Nanobody design against a GAF domain-containing protein

This site on a GAF domain-containing protein from Alphaproteobacteria poses a mixed chemical problem. Nonpolar phenylalanine, methionine, leucine and proline side chains lie among acidic and basic groups, so a binder must cover a greasy surface while leaving its polar neighbors with water or a partner. All structures and binding effects described here are computed, and none is measured.

Target sequence: MFPVPYNDAQRLKSLESYKILDTPTEEAFDHLTRLARAEFGTPFTMLSLVDSTRQWCKSRQGFDAVETPRDMAFCSHTILSDEPLVILDATRDARFRCSPLVCHKPGIRFYAGAPLINREGLRLGSFCVMDTEACAGFPLEEVRELQDFAHFAMQLIEMRRPVEHMSLPTPEREHPAKGTFEPSLVFLTPKDRHWPH

Starting nanobody: QVQLQESGGGLVQPGGSLRLSCSASGSTSRIYESGWYRQALGKQRELVANIGLFGMTNYIDSVKGRFTISRDNAKNMVYLQMNSLKPEDTAVYFCNAQQFSLRAGGKEYDYWGQGTQVTVSS

Backbone model:
Amino acid sequence: MFPVPYNDAQRLKSLESYKILDTPTEEAFDHLTRLARAEFGTPFTMLSLVDSTRQWCKSRQGFDAVETPRDMAFCSHTILSDEPLVILDATRDARFRCSPLVCHKPGIRFYAGAPLINREGLRLGSFCVMDTEACAGFPLEEVRELQDFAHFAMQLIEMRRPVEHMSLPTPEREHPAKGTFEPSLVFLTPKDRHWPH
Amino acid sequence: QVQLQESGGGLVQPGGSLRLSCSASGSTSRIYESGWYRQALGKQRELVANIGLFGMTNYIDSVKGRFTISRDNAKNMVYLQMNSLKPEDTAVYFCNAQQFSLRAGGKEYDYWGQGTQVTVSS
């Protein structure tokens, strides 16, 4: 049994409203995952959405599968918190050390994922990077960069909803709050990084 | 909890092609690896090909370049495309699925189909 957010029914209903599941690949999302793969230097990158029983990839780099069962996926845990999930060595994490992703091919060791948080504060999925080699650290600057990729990905997803549901815009220079006051989530890149807006 | 049904076997001439299909039903959501095994008369069952998480595939050396395993998750189907068939490929082909259970520290369970005969003869 995988962990389920308190509001999972509401979260899943919101996810359905975007009409993004099982859609073809789109260059805008693939460009973003390609940039992230180059930036972080990891063999695997994905933009994933967590459905009721599966984690489904809108975009992926480094592998040829569009989904993973929800109870095996790292991203099923990323959606439990507004904070990015960072696992430096999955063989040393009690949640994942027995997972088939760790014990069999691909043999994942490192995972970092930032939640895709919509304007209502619901965590639809994850923008994440993975490696088969353990990582000694993942500094705050890189955590913030990953959050920026997640923010851009979520902006692309938001554009899929009907215009009337988008009549109440949120300021783009701040992280969307998930019903929390935490301004420590920054949508914007660290100040030394430029993003097209 | 998982039921597997093979189809697509038959008689074919050397150099021919067949496509095996495996339909999975039941509690399929935690299957992490699916594959095809074969057993020739008088021999032990051997792996032919499997497909796992992230789409990673393995093939026994004797079939590389000739056989392709693929998966359609929406239909709960696994396929084995067999090209350039040789008499040595004659066997009963079995579908296999491996399922992960979080109970008791991540136990793994195997499911098998009943098999489909492939015969390659001149």

Numbering is sequential along each chain and follows no antibody scheme. At the start, binder CDR2 residues L53, F54 and M56 cover mostly nonpolar groups, while Y32 in CDR1 and F100 in CDR3 both meet target M72 and P100. Each mutant is made from and compared with the current lead, initially this starting design. Every swap is in the binder.

1. S29→K in CDR1 with M56→V in CDR2 ranks worse. Binder S29 only grazes target P69, whereas M56 rests against target F44, K105 and P106. Valine may lack methionine's reach, but the mutant cannot be placed reliably on the target, and neither swap can be blamed alone.

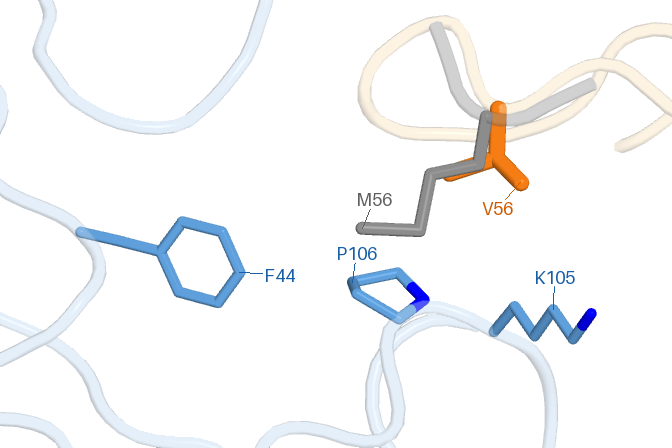
The M56→V swap, with the old side chain in gray, the new one in orange, and target F44, K105 and P106 in blue. Here and below, any dashes link polar atoms that lie close in one sampled model; the text counts only contacts that most of the models share.

2. Y32→M in CDR1 is strongly disfavored by the calculation. The tyrosine lies against target M72, P100 and H104, and with methionine no dependable binding arrangement emerges. Nonpolar character alone seems insufficient here, perhaps because a flexible chain cannot reproduce the flat face of a ring.

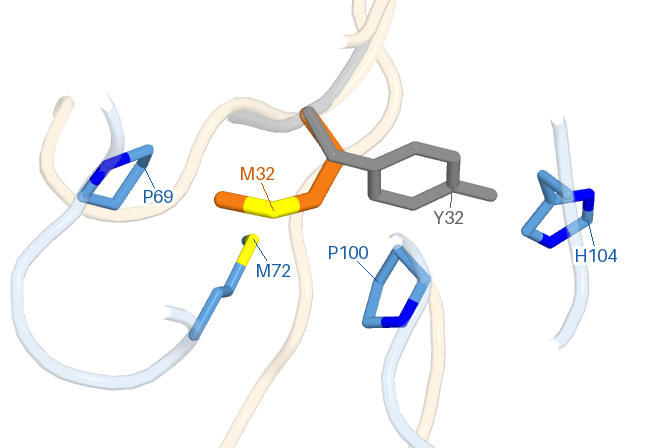
Y32→M laid onto the earlier design's pose, with target P69, M72, P100 and H104.

3. N58→D in CDR2 with L102→S in CDR3 comes out ahead in the prediction and becomes the current lead. Binder N58 has no lasting partner, but D58 forms a salt bridge with target K105. Binder position 102 trades leucine's packing against target M1 for a serine hydrogen bond to that residue's backbone. Both polar interactions could plausibly help, and their contributions cannot be separated.

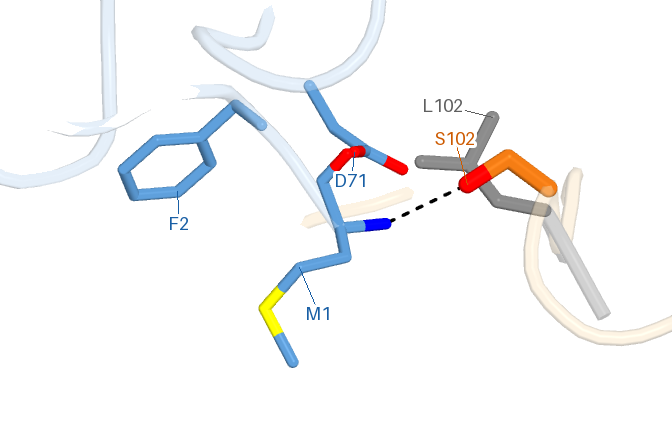
L102→S with target M1, F2 and D71.

4. F54→K in CDR2 is predicted to be very harmful. The phenylalanine sits among target F44, F63, L101, P106, I108 and M130, while its backbone hydrogen-bonds to that of target D64. The mutant's placement is uncertain. Lysine would remove the ring and bring a charge into nonpolar surroundings, which probably explains the result.

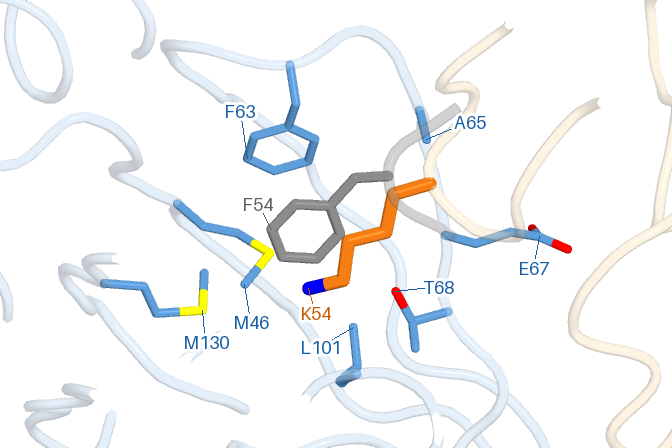
F54→K superimposed on the earlier pose, with target M46, F63, A65, E67, T68, L101 and M130.

5. F100→W in CDR3 ranks better and is carried forward. Tryptophan keeps phenylalanine's contacts with target M72, C98 and P100, extends to target D71 and S99, and hydrogen-bonds to the backbone of target C98. Its larger ring system carries an NH donor, which appears to suit a patch where nonpolar surface adjoins accessible backbone.

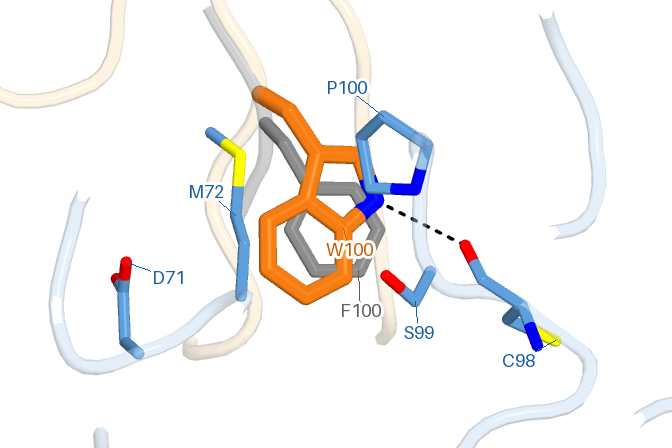
F100→W with target D71, M72, C98, S99 and P100.

6. M56→W in CDR2, with W100→H and S102→L in CDR3, comes out far behind. In the current lead, M56 contacts target F44, K105 and P106, while binder W100 and S102 bond to the backbone at target C98 and M1, respectively. No trustworthy complex is found for the mutant. Crowding at 56, a smaller ring at 100 and loss of the hydroxyl at 102 are all possible causes.

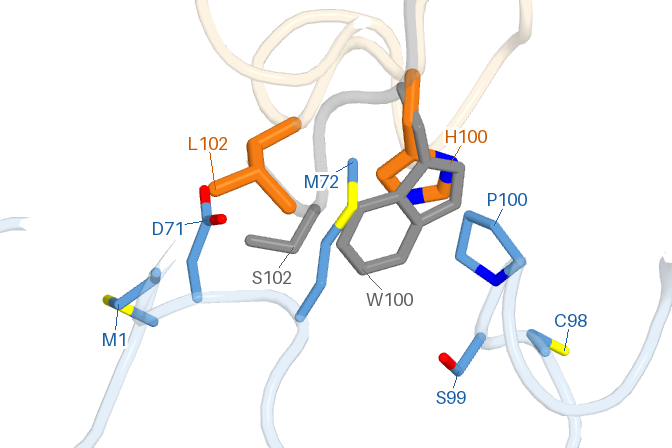
W100→H and S102→L with target M1, D71, M72, C98, S99 and P100.

7. R30→G in CDR1 is predicted to be helpful and joins the current lead. The arginine, salt-bridged to target D71 at the start, by now only leans against it, and glycine just brushes target P69 and M72. Elsewhere, the backbone of binder S102 gains a hydrogen bond to target D71 and binder L53 reaches target P106, although binder M56 leaves target F44. Removing the long side chain may free the aspartate to engage CDR3.

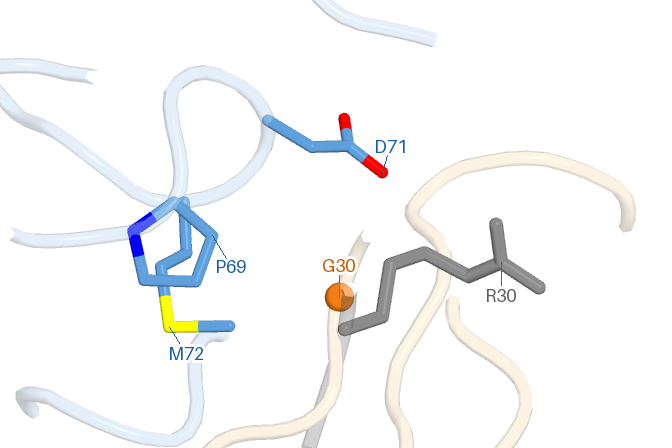
R30→G with target P69, D71 and M72.

8. Q98→A in CDR3 is predicted to be harmless, ranking about level, and the current lead stays as it is. Neither side chain makes a persistent contact with the target. Binder L53 loses its contact with target P106, which suggests that this contact matters little.

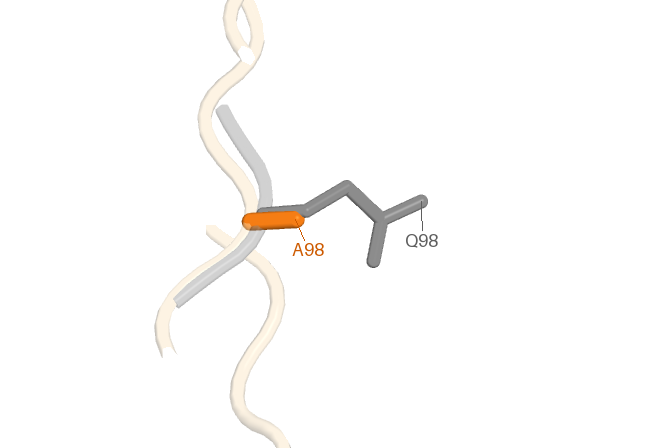
Q98→A, with no target residue near enough to be drawn.

9. Y32→E in CDR1 ranks far worse. The ring that covers target M72, P100 and H104 is gone, and the calculation settles on no clear pose. Glutamate could in principle pair with a histidine, but its charge is probably a poor match for the neighboring methionine and proline.

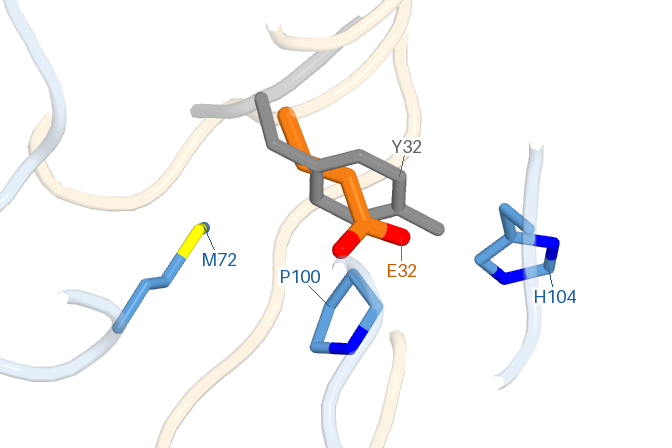
Y32→E with target M72, P100 and H104.

10. Y32→R in CDR1 with G55→E in CDR2 is heavily disfavored. Binder Y32 again gives up its ring against target M72, P100 and H104, and binder G55 lightly touches target D64 and A65 before the swap. Arginine may fit the first patch poorly, and glutamate may be repelled by the aspartate. With the swaps combined and the new geometry unresolved, both explanations are tentative.

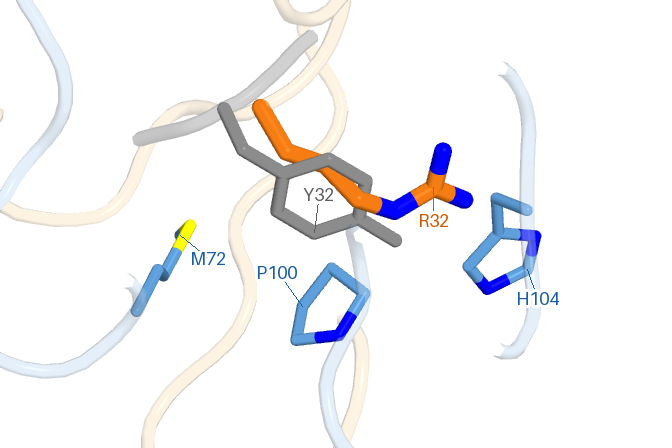
Y32→R with target M72, P100 and H104.

11. Y32→L, F54→V and W100→Y, one in each CDR, together come out far behind. Binder Y32 and W100 normally share target M72 and P100, while binder F54 occupies the nonpolar cluster around target F44 and F63. All the replacements are smaller, so lost packing is a likely cause, though there is no reliable complex in which to locate it.

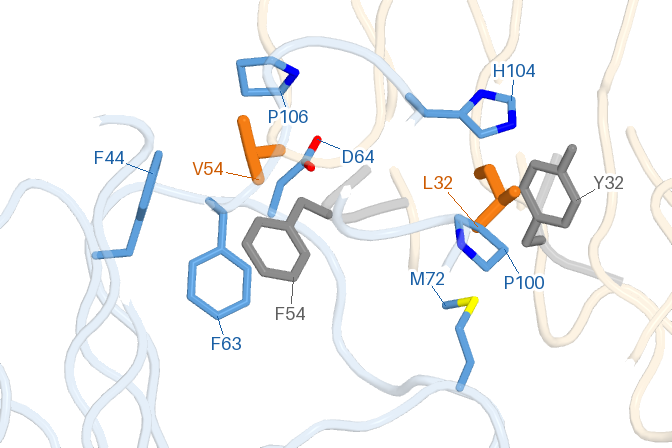
F54→V and Y32→L with target F44, F63, D64, M72, P100, H104 and P106.

12. G30→I in CDR1 with S101→Y in CDR3 is predicted to be very harmful. Despite their bulk, the new side chains only skim target P69 and D71, respectively, much as the old residues do. Binder M56 regains target F44, but binder L53 loses target P106. The hydrogen bonds from binder framework residue N73 to target E67 and from binder W100 to the backbone of target C98 also disappear. One or both larger residues may nudge the interface out of alignment.

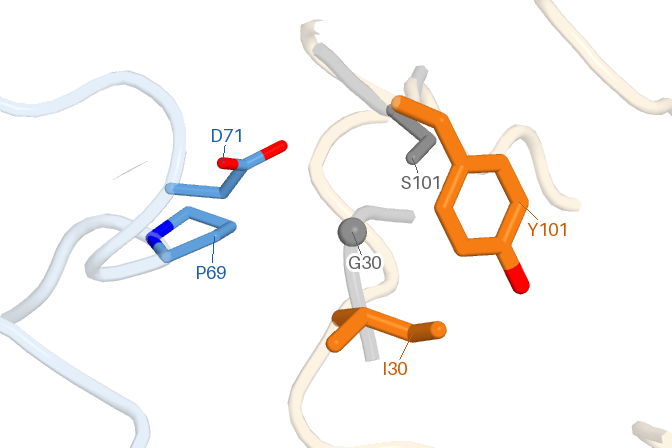
G30→I and S101→Y with target P69 and D71.

13. L53→M in CDR2 is disfavored by the calculation. Methionine keeps leucine's contacts with target M72 and L101, but exchanges target P100 and P106 for T68. Binder N73 also loses its hydrogen bond to target E67. Branched leucine seems to fit this nonpolar surface better than a longer, unbranched chain.

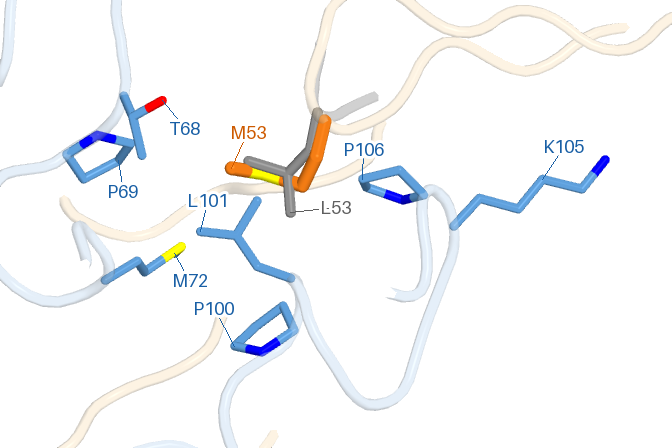
L53→M with target T68, P69, M72, P100, L101, K105 and P106.

14. D58→W in CDR2 with S102→H in CDR3 ranks far worse. Tryptophan forfeits the salt bridge to target K105 and finds no stable partner. Histidine still lies against target M1, but lacks the serine residue's hydrogen bonds to target D71 and the backbone of target M1 and F2. Binder L53 also slips away from target M72 and P106. The lost polar pairings probably matter, in proportions that remain unknown.

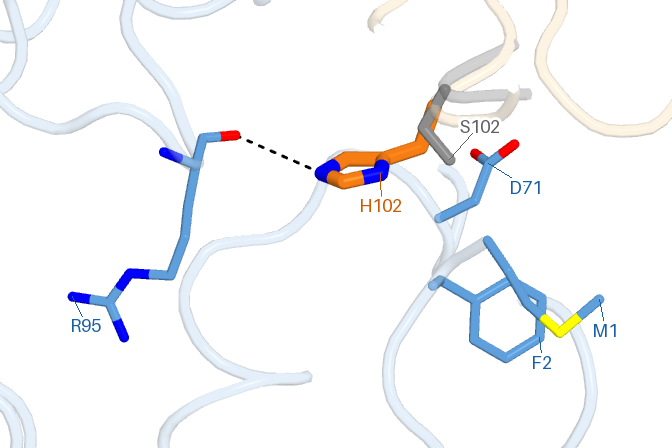
S102→H with target M1, F2, D71 and R95.

15. Y32→L in CDR1, with W100→I and S101→K in CDR3, is strongly disfavored. These swaps remove both rings from target M72 and P100, eliminate the side-chain donor to the backbone of target C98, and lengthen a residue bordering target D71. The mutant's position on the target is unclear, and any of these changes could contribute.

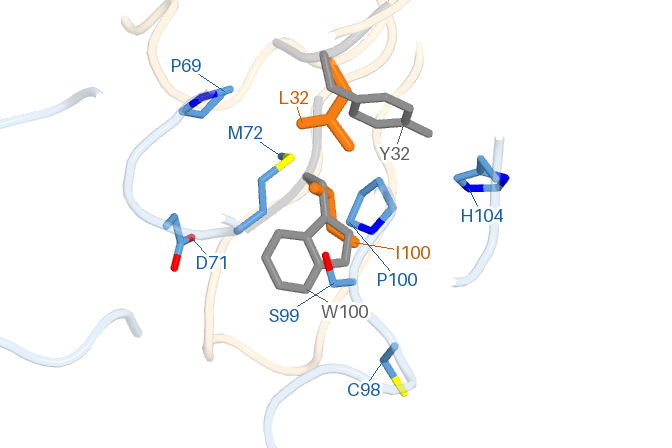
W100→I and Y32→L overlaid on the earlier pose, with target P69, D71, M72, C98, S99, P100 and H104.

16. S101→K alone comes out far behind in the prediction. This CDR3 serine makes only glancing contact with target D71. Lysine might be expected to form a salt bridge there, yet it holds no consistent contact, and the binder adopts a different pose. The local contacts do not explain why, but this swap could account for much of the result in mutant 15.

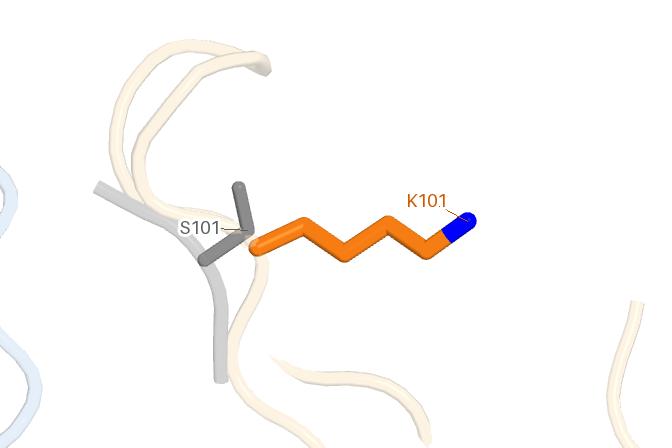
S101→K with the old binder laid onto the new pose and no target residue near enough to be drawn.

17. Y32→F in CDR1, with Q98→A and R103→A in CDR3, is favored by the calculation and becomes the current lead. Phenylalanine retains the contacts with target M72, P100 and H104, so tyrosine's hydroxyl appears dispensable. Binder A98 still has no steady partner, and binder A103 gives up arginine's contact with target M1. Binder E108 gains packing against target H104, while binder L53 loses target P106. Q98→A is neutral alone, which points toward the other swaps or the combination without isolating a cause.

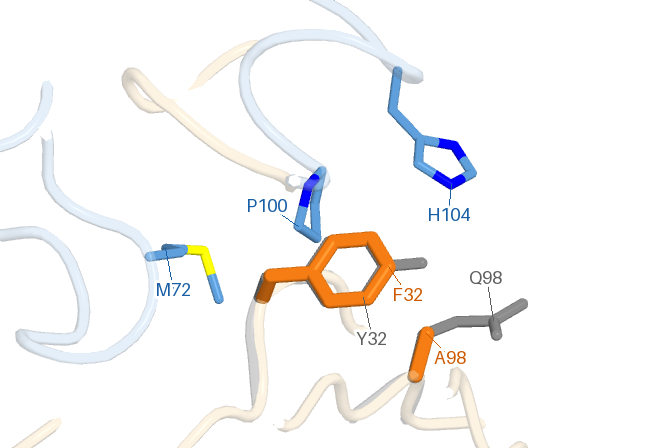
Y32→F and Q98→A with target M72, P100 and H104.

18. L53→P in CDR2 ranks far worse. Of leucine's contacts with target M72, P100 and L101, proline keeps only the last. Binder F54 gains a backbone hydrogen bond with target A65 but loses target F44, and binder M56 loses target K105. Proline's short reach and constrained backbone probably disturb the neighboring loop as well as its own packing.

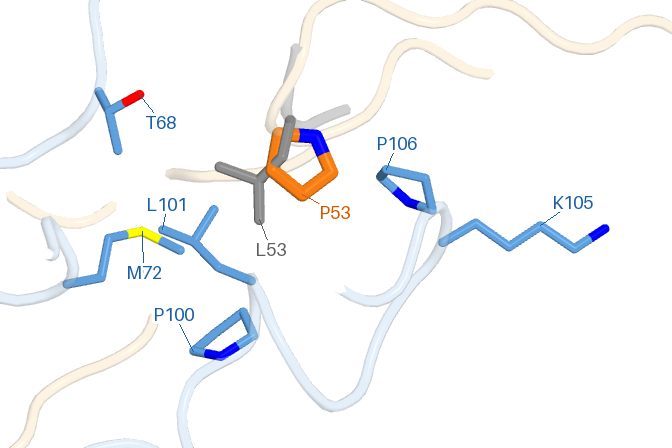
L53→P with target T68, M72, P100, L101, K105 and P106.

The best design overall is mutant 17, which carries R30→G, Y32→F, N58→D, Q98→A, F100→W, L102→S and R103→A. It ranks far better than the start, and its interface is predicted with confidence.

Final sequence: QVQLQESGGGLVQPGGSLRLSCSASGSTSGIFESGWYRQALGKQRELVANIGLFGMTDYIDSVKGRFTISRDNAKNMVYLQMNSLKPEDTAVYFCNAAQWSSAAGGKEYDYWGQGTQVTVSS

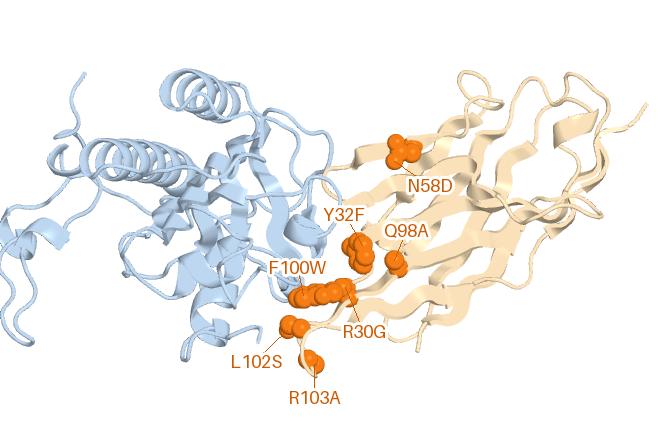
The whole final complex, with the target in pale blue, the binder in pale orange, and side chains that differ from the start as orange spheres.

The predictions favor a binder with an aromatic, largely nonpolar center. Binder F54 fills the cluster of target F44, F63, L101, P106, I108 and M130. An aromatic ring at binder position 32, leucine at 53 and tryptophan at 100 surround target M72 and P100, with the tryptophan also bonding to the backbone of target C98. Binder M56 covers target K105 and P106, although its replacements are tested only in combination.

Around that center, the favored designs make specific polar pairings: binder D58 with target K105, binder S102 with target D71, binder N73 with target E67, and binder E108 with target H104. Support for the first two comes from combined swaps, and the last two positions are never varied. Small residues are preferred at binder positions 30 and 101, namely glycine and serine. The predictions argue against replacing the rings at 32 or 54 with charged side chains, using methionine at 32 or 53, putting proline at 53, or adding lysine at 101 simply because an acidic target residue lies nearby.